Shaping a nanobody against a PadR-family protein

A tyrosine stands on a helix of the target, the PadR N-terminal domain-containing transcription regulator from Bacillota, just along from a proline and a glycine. The binder is a nanobody that covers this site with its three loops, CDR1 to CDR3, and part of its framework.

Target sequence: MGGKSRGPLTEPMFYVLMAFLHGEMCGIDVAAFVEKKTRGRVKLGPGTLYTLLNKFQDEALIEEIDVEGRKRTYRLTAKGREAYEEELERLRACLRDAEEEEVL

Starting nanobody: QVQLQESGGGLVQAGGSLRLSCAASGSISEFQFIGWYRQAPGKLRELVAAIIKNFDTEYADSVKGRFTISRDNAKNTVYLQMNSLKAEDTAVYYCNANSVDENEIYEYWGQGTQVTVSS

Here is the predicted structure of the unmutated complex.
């Protein structure tokens, strides 16, 4: 068996990675970005948010950085950017497939 | 399927102390997040204290120095020691735990225990 691609990200996971495209963020910044970006459709409570951040840190998609005066600040790694871009391409493929059904 | 059961709430005078317990029906060592929330009447539920990745603890600014979260993995129990209680600490306190398996997040909530602080 050759290498496996990462499976689909959940919608919250996708938006959390998207937040980090804008630079380093702490959890409050991420939650605010996701709520604003999705116009309230996706809301992250503290438990869900920290669970995702821990998962992404464990998977090396984000890394904690030491910013004076800011606690628990993270940035996107190269692996995290690749995960985001892979999911984006998957979504584009799904959309293309669906649009083909509408022409038929 | 993990079930959470809170206990230890009650009526206490301002300045007093209470210890809340949250007993889990299964192992708590695997949770990514385990914590306590509270909700006063007419207010949104807010995070009070949490253990994150077993070593990280977080506290709301309003309770720092007064509340301590801890756990006993052998008893599958999480505790909230509440000291120097104030009237504004009056609320229903909820235990919450989250785990993740692959990409699925599992949330578990207790039914809550009332804490009432008389001034």
């Amino acid at each position: 068996m050759g290498g496996k691609s990462r499976g689909p990200l959940t919608e919250p996971m996708f938006y959390v990675l998207m937040a980090f495209l804008h630079g380093e963020m702490c959890g409050i910044d991420v939650a605010a970005f996701v709520e604003k970006k999705t116009r309230g459709r996706v809301k992250l409570g503290p438990g869900t948010l920290y669970t995702l951040l821990n998962k992404f840190q464990d998977e090396a998609l984000i890394e904690e950085i030491d910013v004076e005066g800011r606690k628990r600040t993270y940035r996107l790694t190269a692996k995290g950017r690749e995960a985001y871009e892979e999911e984006l391409e998957r979504l584009r493929a799904c959309l293309r497939d669906a649009e083909e059904e509408e022409v038929l | 399927q993990v079930q959470l059961q809170e206990s230890g709430g009650g009526l206490v005078q301002a300045g007093g102390s209470l210890r809340l317990s949250c007993a889990a029906s299964g192992s708590i060592s695997e949770f990514q997040f385990i914590g306590w929330y509270r909700q006063a009447p007419g207010k949104l539920r807010e995070l009070v204290a949490a253990i994150i990745k077993n070593f990280d603890t977080e506290y709301a600014d309003s309770v720092k120095g007064r509340f301590t979260i801890s756990r006993d993995n052998a008893k599958n129990t999480v505790y909230l020691q509440m000291n120097s209680l104030k009237a504004e600490d009056t609320a229903v306190y909820y235990c919450n735990a989250n785990s993740v398996d692959e990409n699925e997040i599992y949330e578990y909530w207790g039914q809550g225990t009332q804490v009432t602080v008389s001034s």

All structures and changes in binding here come from computer prediction, with nothing measured at the bench. Residues are numbered sequentially along each chain, not by an antibody scheme. Mutations are always in the nanobody, and each variant is compared with the parent, the best design so far.

1. D56 in CDR2 forms a salt bridge with target R72. What does the longer acid of D56->E do? Result: Computed binding is essentially unchanged, and the parent stays. The bridge survives, but E56 also lies near target E64, a like charge.

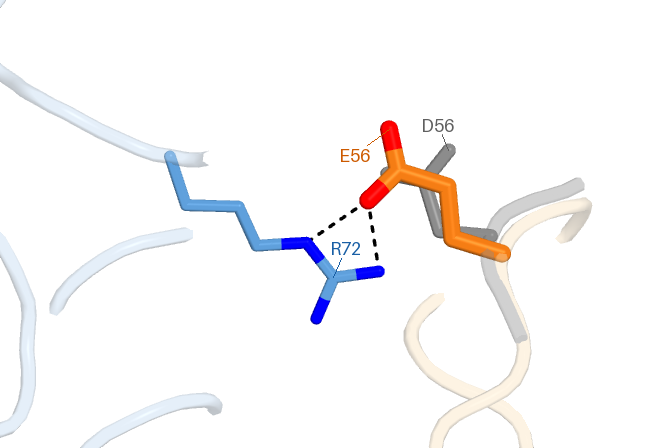
D56->E beside target R72, with the old side chain gray, the new one orange and target residues blue. In every panel, a dashed line is a polar contact in that particular model; some don't hold up in repeat predictions, and the text doesn't count them.

2. F33 in CDR1 rests on target P46, G47 and Y50, while N98 in CDR3 hydrogen-bonds to the backbone of that glycine. How does F33->I + N98->Q fare? Result: Computed binding drops sharply, and no reliable pose emerges. Both mutations alter the fit around target G47, so either could be responsible.

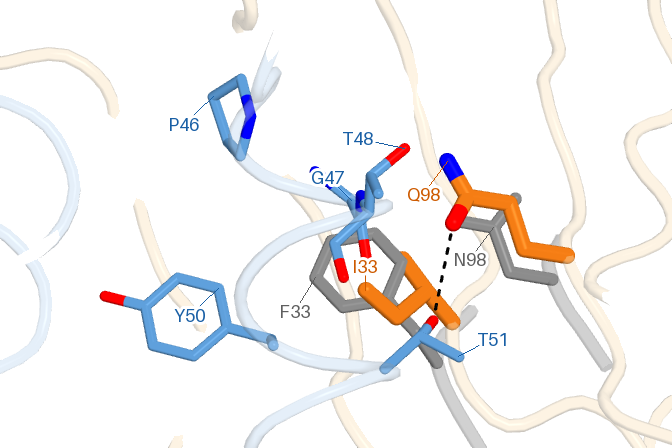
F33->I + N98->Q near target P46, G47 and Y50.

3. In CDR2, F55 has no consistent contact and E58 only grazes target R72. What follows from F55->Y + E58->F? Result: The modelled interface improves, and this variant becomes the parent. Y55 lies against target Y50 and R72 and hydrogen-bonds to target Y74, while nanobody N54 gains a backbone bond to R72. Framework Y37 lets go of the target, and F33 leaves target Y50. Since F58 finds no stable partner, the tyrosine is the likelier cause, though it is not tested alone.

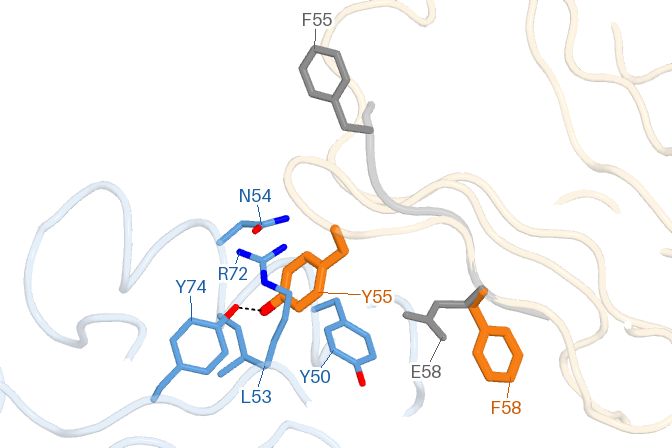
F55->Y + E58->F near target Y50, R72 and Y74, with the old binder laid onto the new pose.

4. Besides the contacts of F33 and Y55, the parent has a backbone bond from K53 in CDR2 to target N54, and N103 in CDR3 touches target P8, M13 and K55. What about F33->W + K53->S + Y55->R + N103->D? Result: Computed binding goes down. W33 reaches target Y50, but S53 hardly meets the target and R55 sits by the positive target R72. D103 bridges to target K55 while approaching the negative E59. Repulsion may contribute, but the mutations cannot be separated.

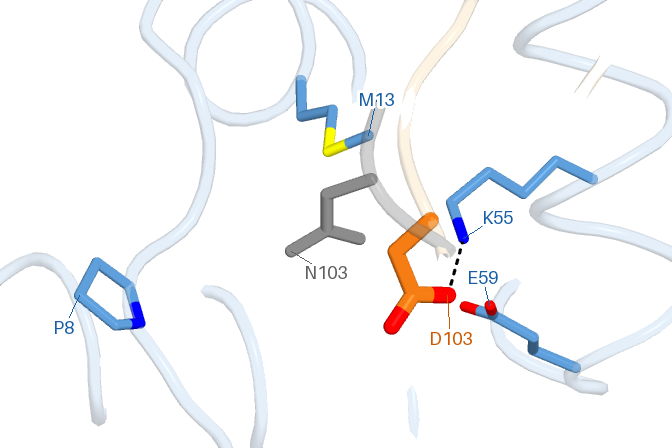
N103->D among target P8, M13, K55 and E59.

5. V100 in CDR3 leans on target T51 and K55, and K53 has its backbone bond to target N54. Does K53->L + V100->P help or hurt? Result: The modelled interface deteriorates, with no dependable pose. Proline restricts the backbone and might distort CDR3, though the leucine could also be at fault.

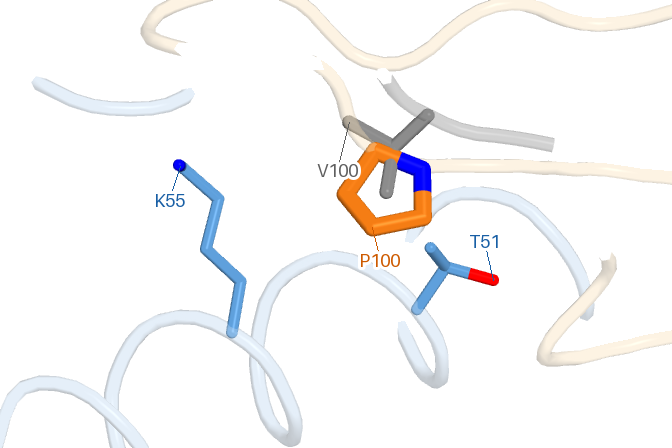
V100->P beside target T51 and K55.

6. I105 in CDR3 sits against target T51 and L52. What happens when I105->L moves the branch in its side chain? Result: Computed binding goes up, giving a new parent. L105 keeps target L52 and trades T51 for M13. Leucine's shape probably suits this hydrophobic pair better.

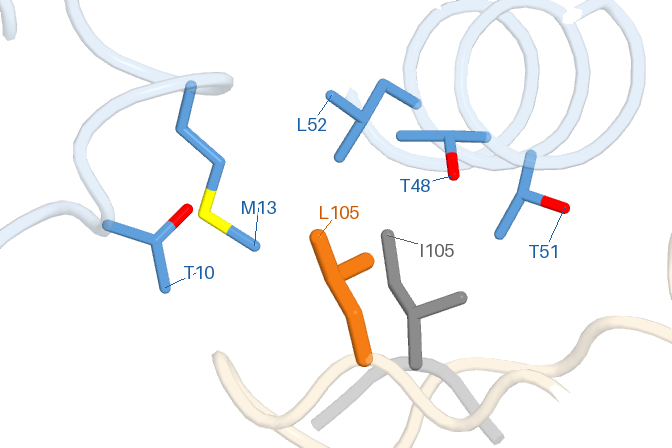
I105->L near target M13, T51 and L52.

7. L105 now touches target M13 and L52, and F33 covers target P46 and G47. What is the effect of F33->T + L105->F? Result: The modelled interface deteriorates badly, and the pose is uncertain. Losing the ring at 33, crowding the site at 105, or both could explain it.

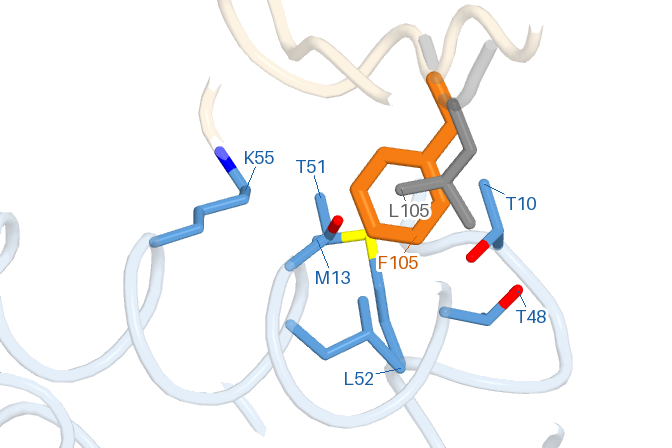
L105->F among target M13, T48, T51 and L52.

8. V100 still contacts target T51 and K55. How does the smaller side chain of V100->A compare? Result: Computed binding holds level, so valine stays. A100 only brushes those residues, and target K55 swaps its bond with nanobody N103 for one with the backbone of D101. Valine's bulk appears dispensable.

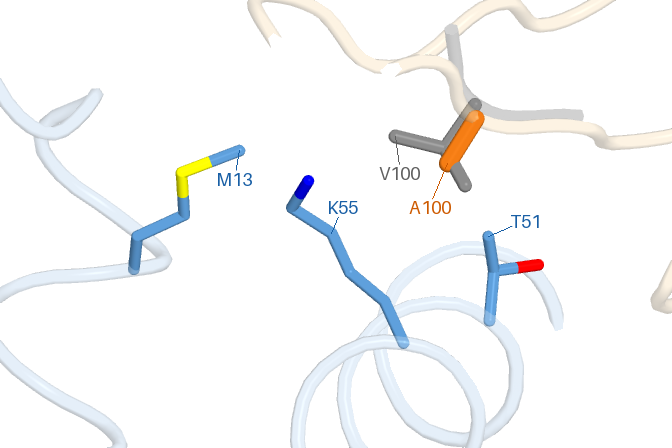
V100->A near target M13, T51 and K55.

9. I52 in CDR2 lies against target Y50. What does I52->D do there? Result: Computed binding falls steeply. D52 still touches the tyrosine and even hydrogen-bonds to it, but Y55 loses target Y50, framework L47 loses target P46, and K53 loses its bond to target N54. One new bond probably cannot repay placing a charge in a hydrophobic contact.

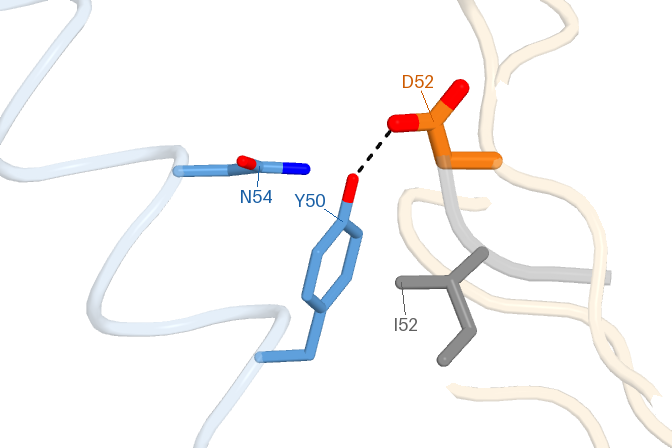
I52->D beside target Y50 and N54.

10. F33 covers target P46 and G47, nanobody K53 and N54 make backbone bonds to target N54 and R72 respectively, and N103 touches target P8, M13 and K55. How does F33->I + K53->N + N54->S + N103->I turn out? Result: The modelled interface deteriorates severely, leaving no trustworthy pose. With all three loops altered, no single cause can be assigned.

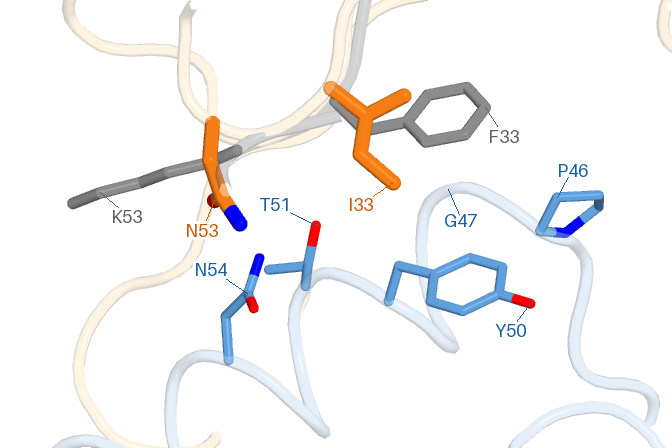
F33->I + K53->N near target P46, G47, Y50 and N54, with the variant laid onto the earlier design's pose.

11. Q32 in CDR1 touches target T51 and hydrogen-bonds to target N54. K53 and E102, the latter in CDR3, bond through their backbones to target N54 and K55 respectively, while D56 now has no regular partner. What comes of Q32->Y + K53->T + D56->P + E102->D? Result: Computed binding rises, and all four mutations are carried forward. Y32 spreads over target T51, N54, K55 and D58, hydrogen-bonding to the last. T53 keeps the backbone bond and adds packing, while D102 has no consistent contact. P56, T57 and F58 all engage target R70, the first two through backbone bonds. The broader footprint plausibly explains a gain that belongs to the set.

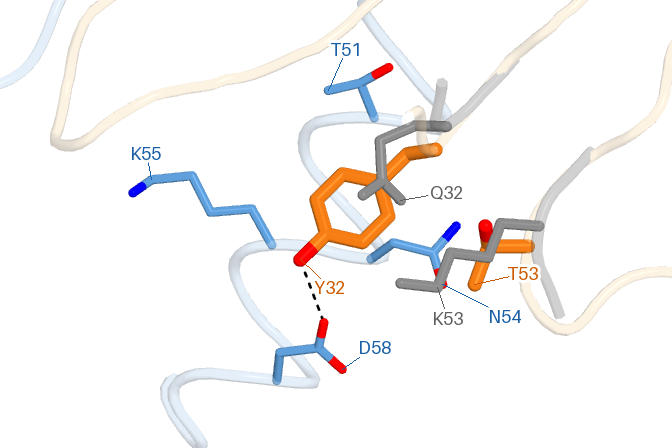
Q32->Y + K53->T near target T51, N54, K55 and D58.

12. P56 nestles against target R70 and bonds to it, and F33 remains on target P46 and G47. What does F33->Y + P56->N bring? Result: Computed binding goes down by a wide margin. Y33 keeps the same partners, whereas N56 scarcely reaches R70. Proline may have held CDR2 in shape, or the added hydroxyl at 33 may fit poorly.

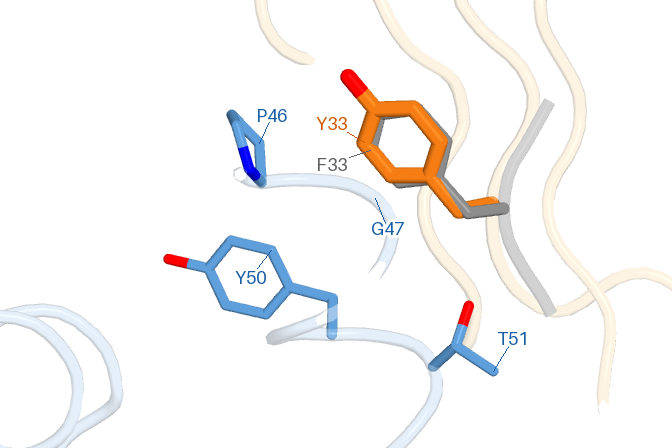
F33->Y near target P46, G47 and Y50.

13. Y32 lies along the target helix and bonds to its D58, while F58 rests on target R70. How does Y32->E + F58->P compare? Result: The modelled interface deteriorates greatly. E32 retains only target T51 and brings a negative charge near D58. P58 hardly touches target R70, P56 loses its bond there, and the hold of CDR2 on target N54 loosens. Repulsion and lost aromatic packing probably both contribute.

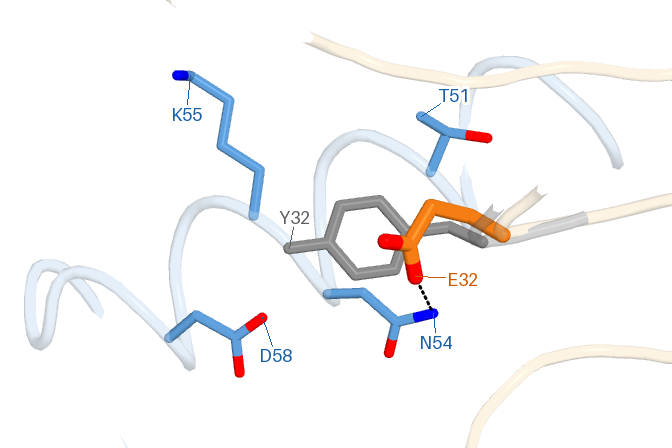
Y32->E near target T51, N54, K55 and D58.

14. F33 contacts target P46 and G47, and V100 target T51 and K55. What do the larger side chains of F33->Y + V100->L do? Result: Computed binding drops heavily. Y33 again keeps its partners, while L100 shifts from target T51 to M13, which L105 loses. The leucines may compete for room. F33->Y is shared with variant 12 and is also suspect, though the contacts show no reason.

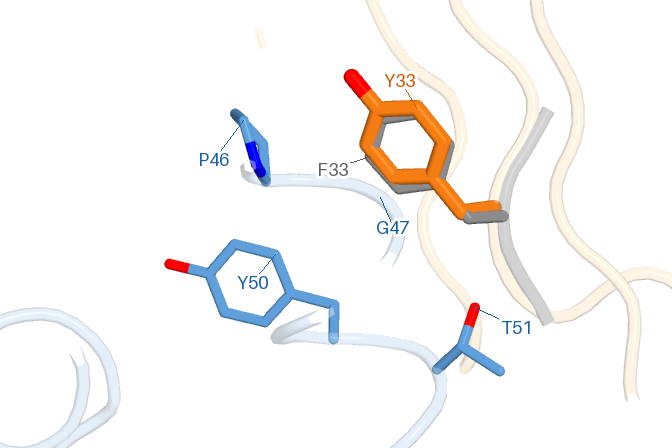
F33->Y beside target P46, G47 and T51.

15. With F33 on target P46 and G47, what does F33->I do alone? Result: The modelled interface deteriorates sharply. I33 touches G47 but no longer P46. A flat ring probably covers proline and glycine in a way a branched chain cannot, which may also help explain variants 2 and 10.

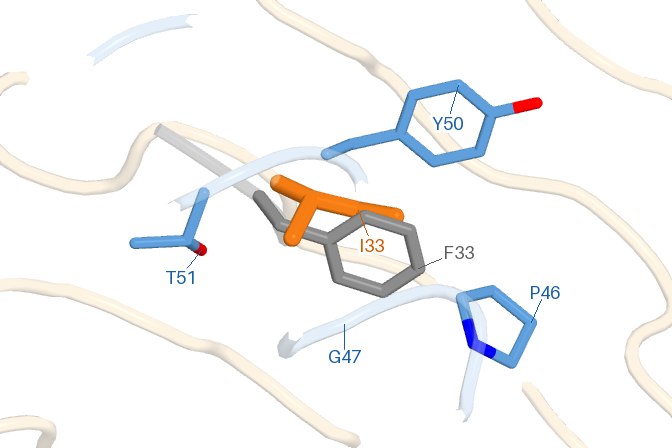
F33->I near target P46, G47 and Y50.

16. T57 in CDR2 makes a backbone bond to target R70, and V100 rests on target T51 and K55. What is the outcome of T57->N + V100->A? Result: Computed binding goes up, and this becomes the parent. N57 keeps the bond, A100 touches only K55, and N103 releases target M13 and K55. These contacts do not explain the gain. V100->A was neutral in an earlier parent, which hints at a role for N57 without establishing it.

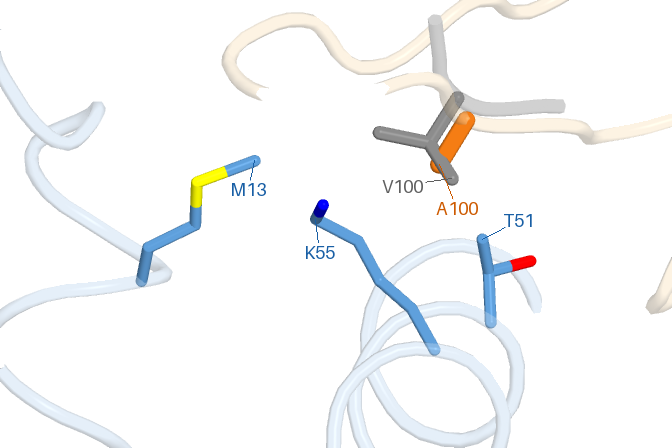
V100->A beside target T51 and K55.

17. Y106 in CDR3 has no lasting contact with the target. Does removing its hydroxyl with Y106->F matter? Result: Computed binding barely moves, and the parent is kept. F106 likewise stays clear of the target, the likely reason it makes so little difference.

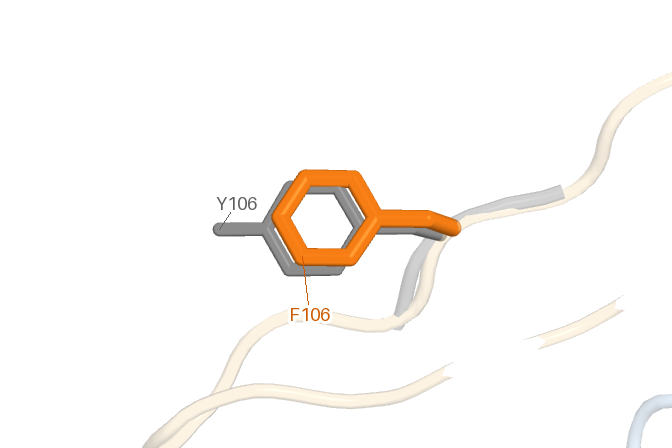
Y106->F, with no target residue close enough to be drawn.

18. Y55 sits against target Y50 and R72 and hydrogen-bonds to target Y74. What does Y55->K change? Result: The modelled interface deteriorates markedly. Nanobody K55 keeps those contacts but puts a positive charge beside R72, as arginine did in variant 4. Nanobody N54 also loses its bond to target N54, and P56 its packing on target R70. A neutral ring seems to suit this spot better than a flexible cation.

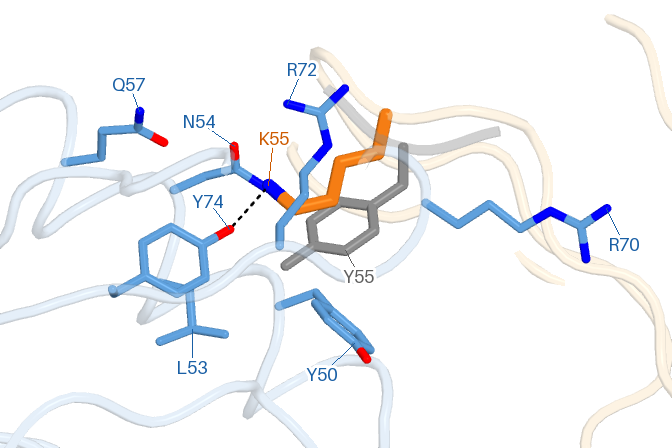
Y55->K among target Y50, R70, R72 and Y74.

The best design is variant 16, with a confidently modelled interface and computed binding far above that of the start. It carries Q32->Y + K53->T + F55->Y + D56->P + T57->N + E58->F + V100->A + E102->D + I105->L.

Final nanobody: QVQLQESGGGLVQAGGSLRLSCAASGSISEFYFIGWYRQAPGKLRELVAAIITNYPNFYADSVKGRFTISRDNAKNTVYLQMNSLKAEDTAVYYCNANSADDNELYEYWGQGTQVTVSS

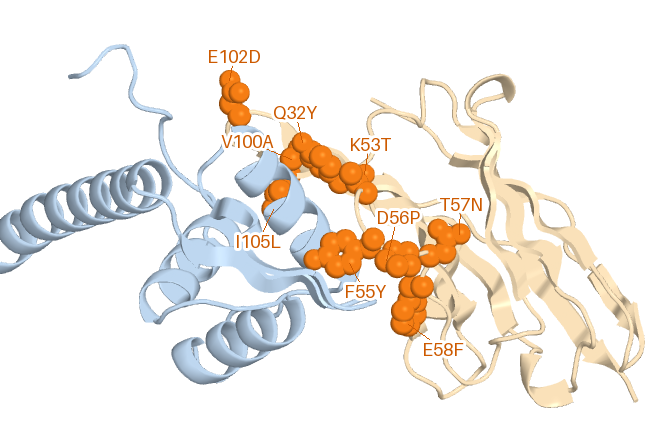
The whole final complex, with the target pale blue, the binder pale orange and side chains that differ from the start as orange spheres.

For this target, the predictions favor phenylalanine at 33 over target P46 and G47, hydrophobic isoleucine at 52 against target Y50, tyrosine at 55 among target Y50, R72 and Y74, and leucine at 105 on target M13 and L52. With less certainty, since these arrive in combinations, they favor tyrosine at 32 reaching target D58, threonine at 53 on target N54, and P56 and N57 making backbone bonds to target R70. Alanine suffices at 100, and 106 tolerates either ring tried.

The predictions argue against replacing F33, placing an acid at 52, or putting a positive charge at 55 beside target R72. More tentatively, they also disfavor an acid at 32 near target D58, and proline or leucine at 100.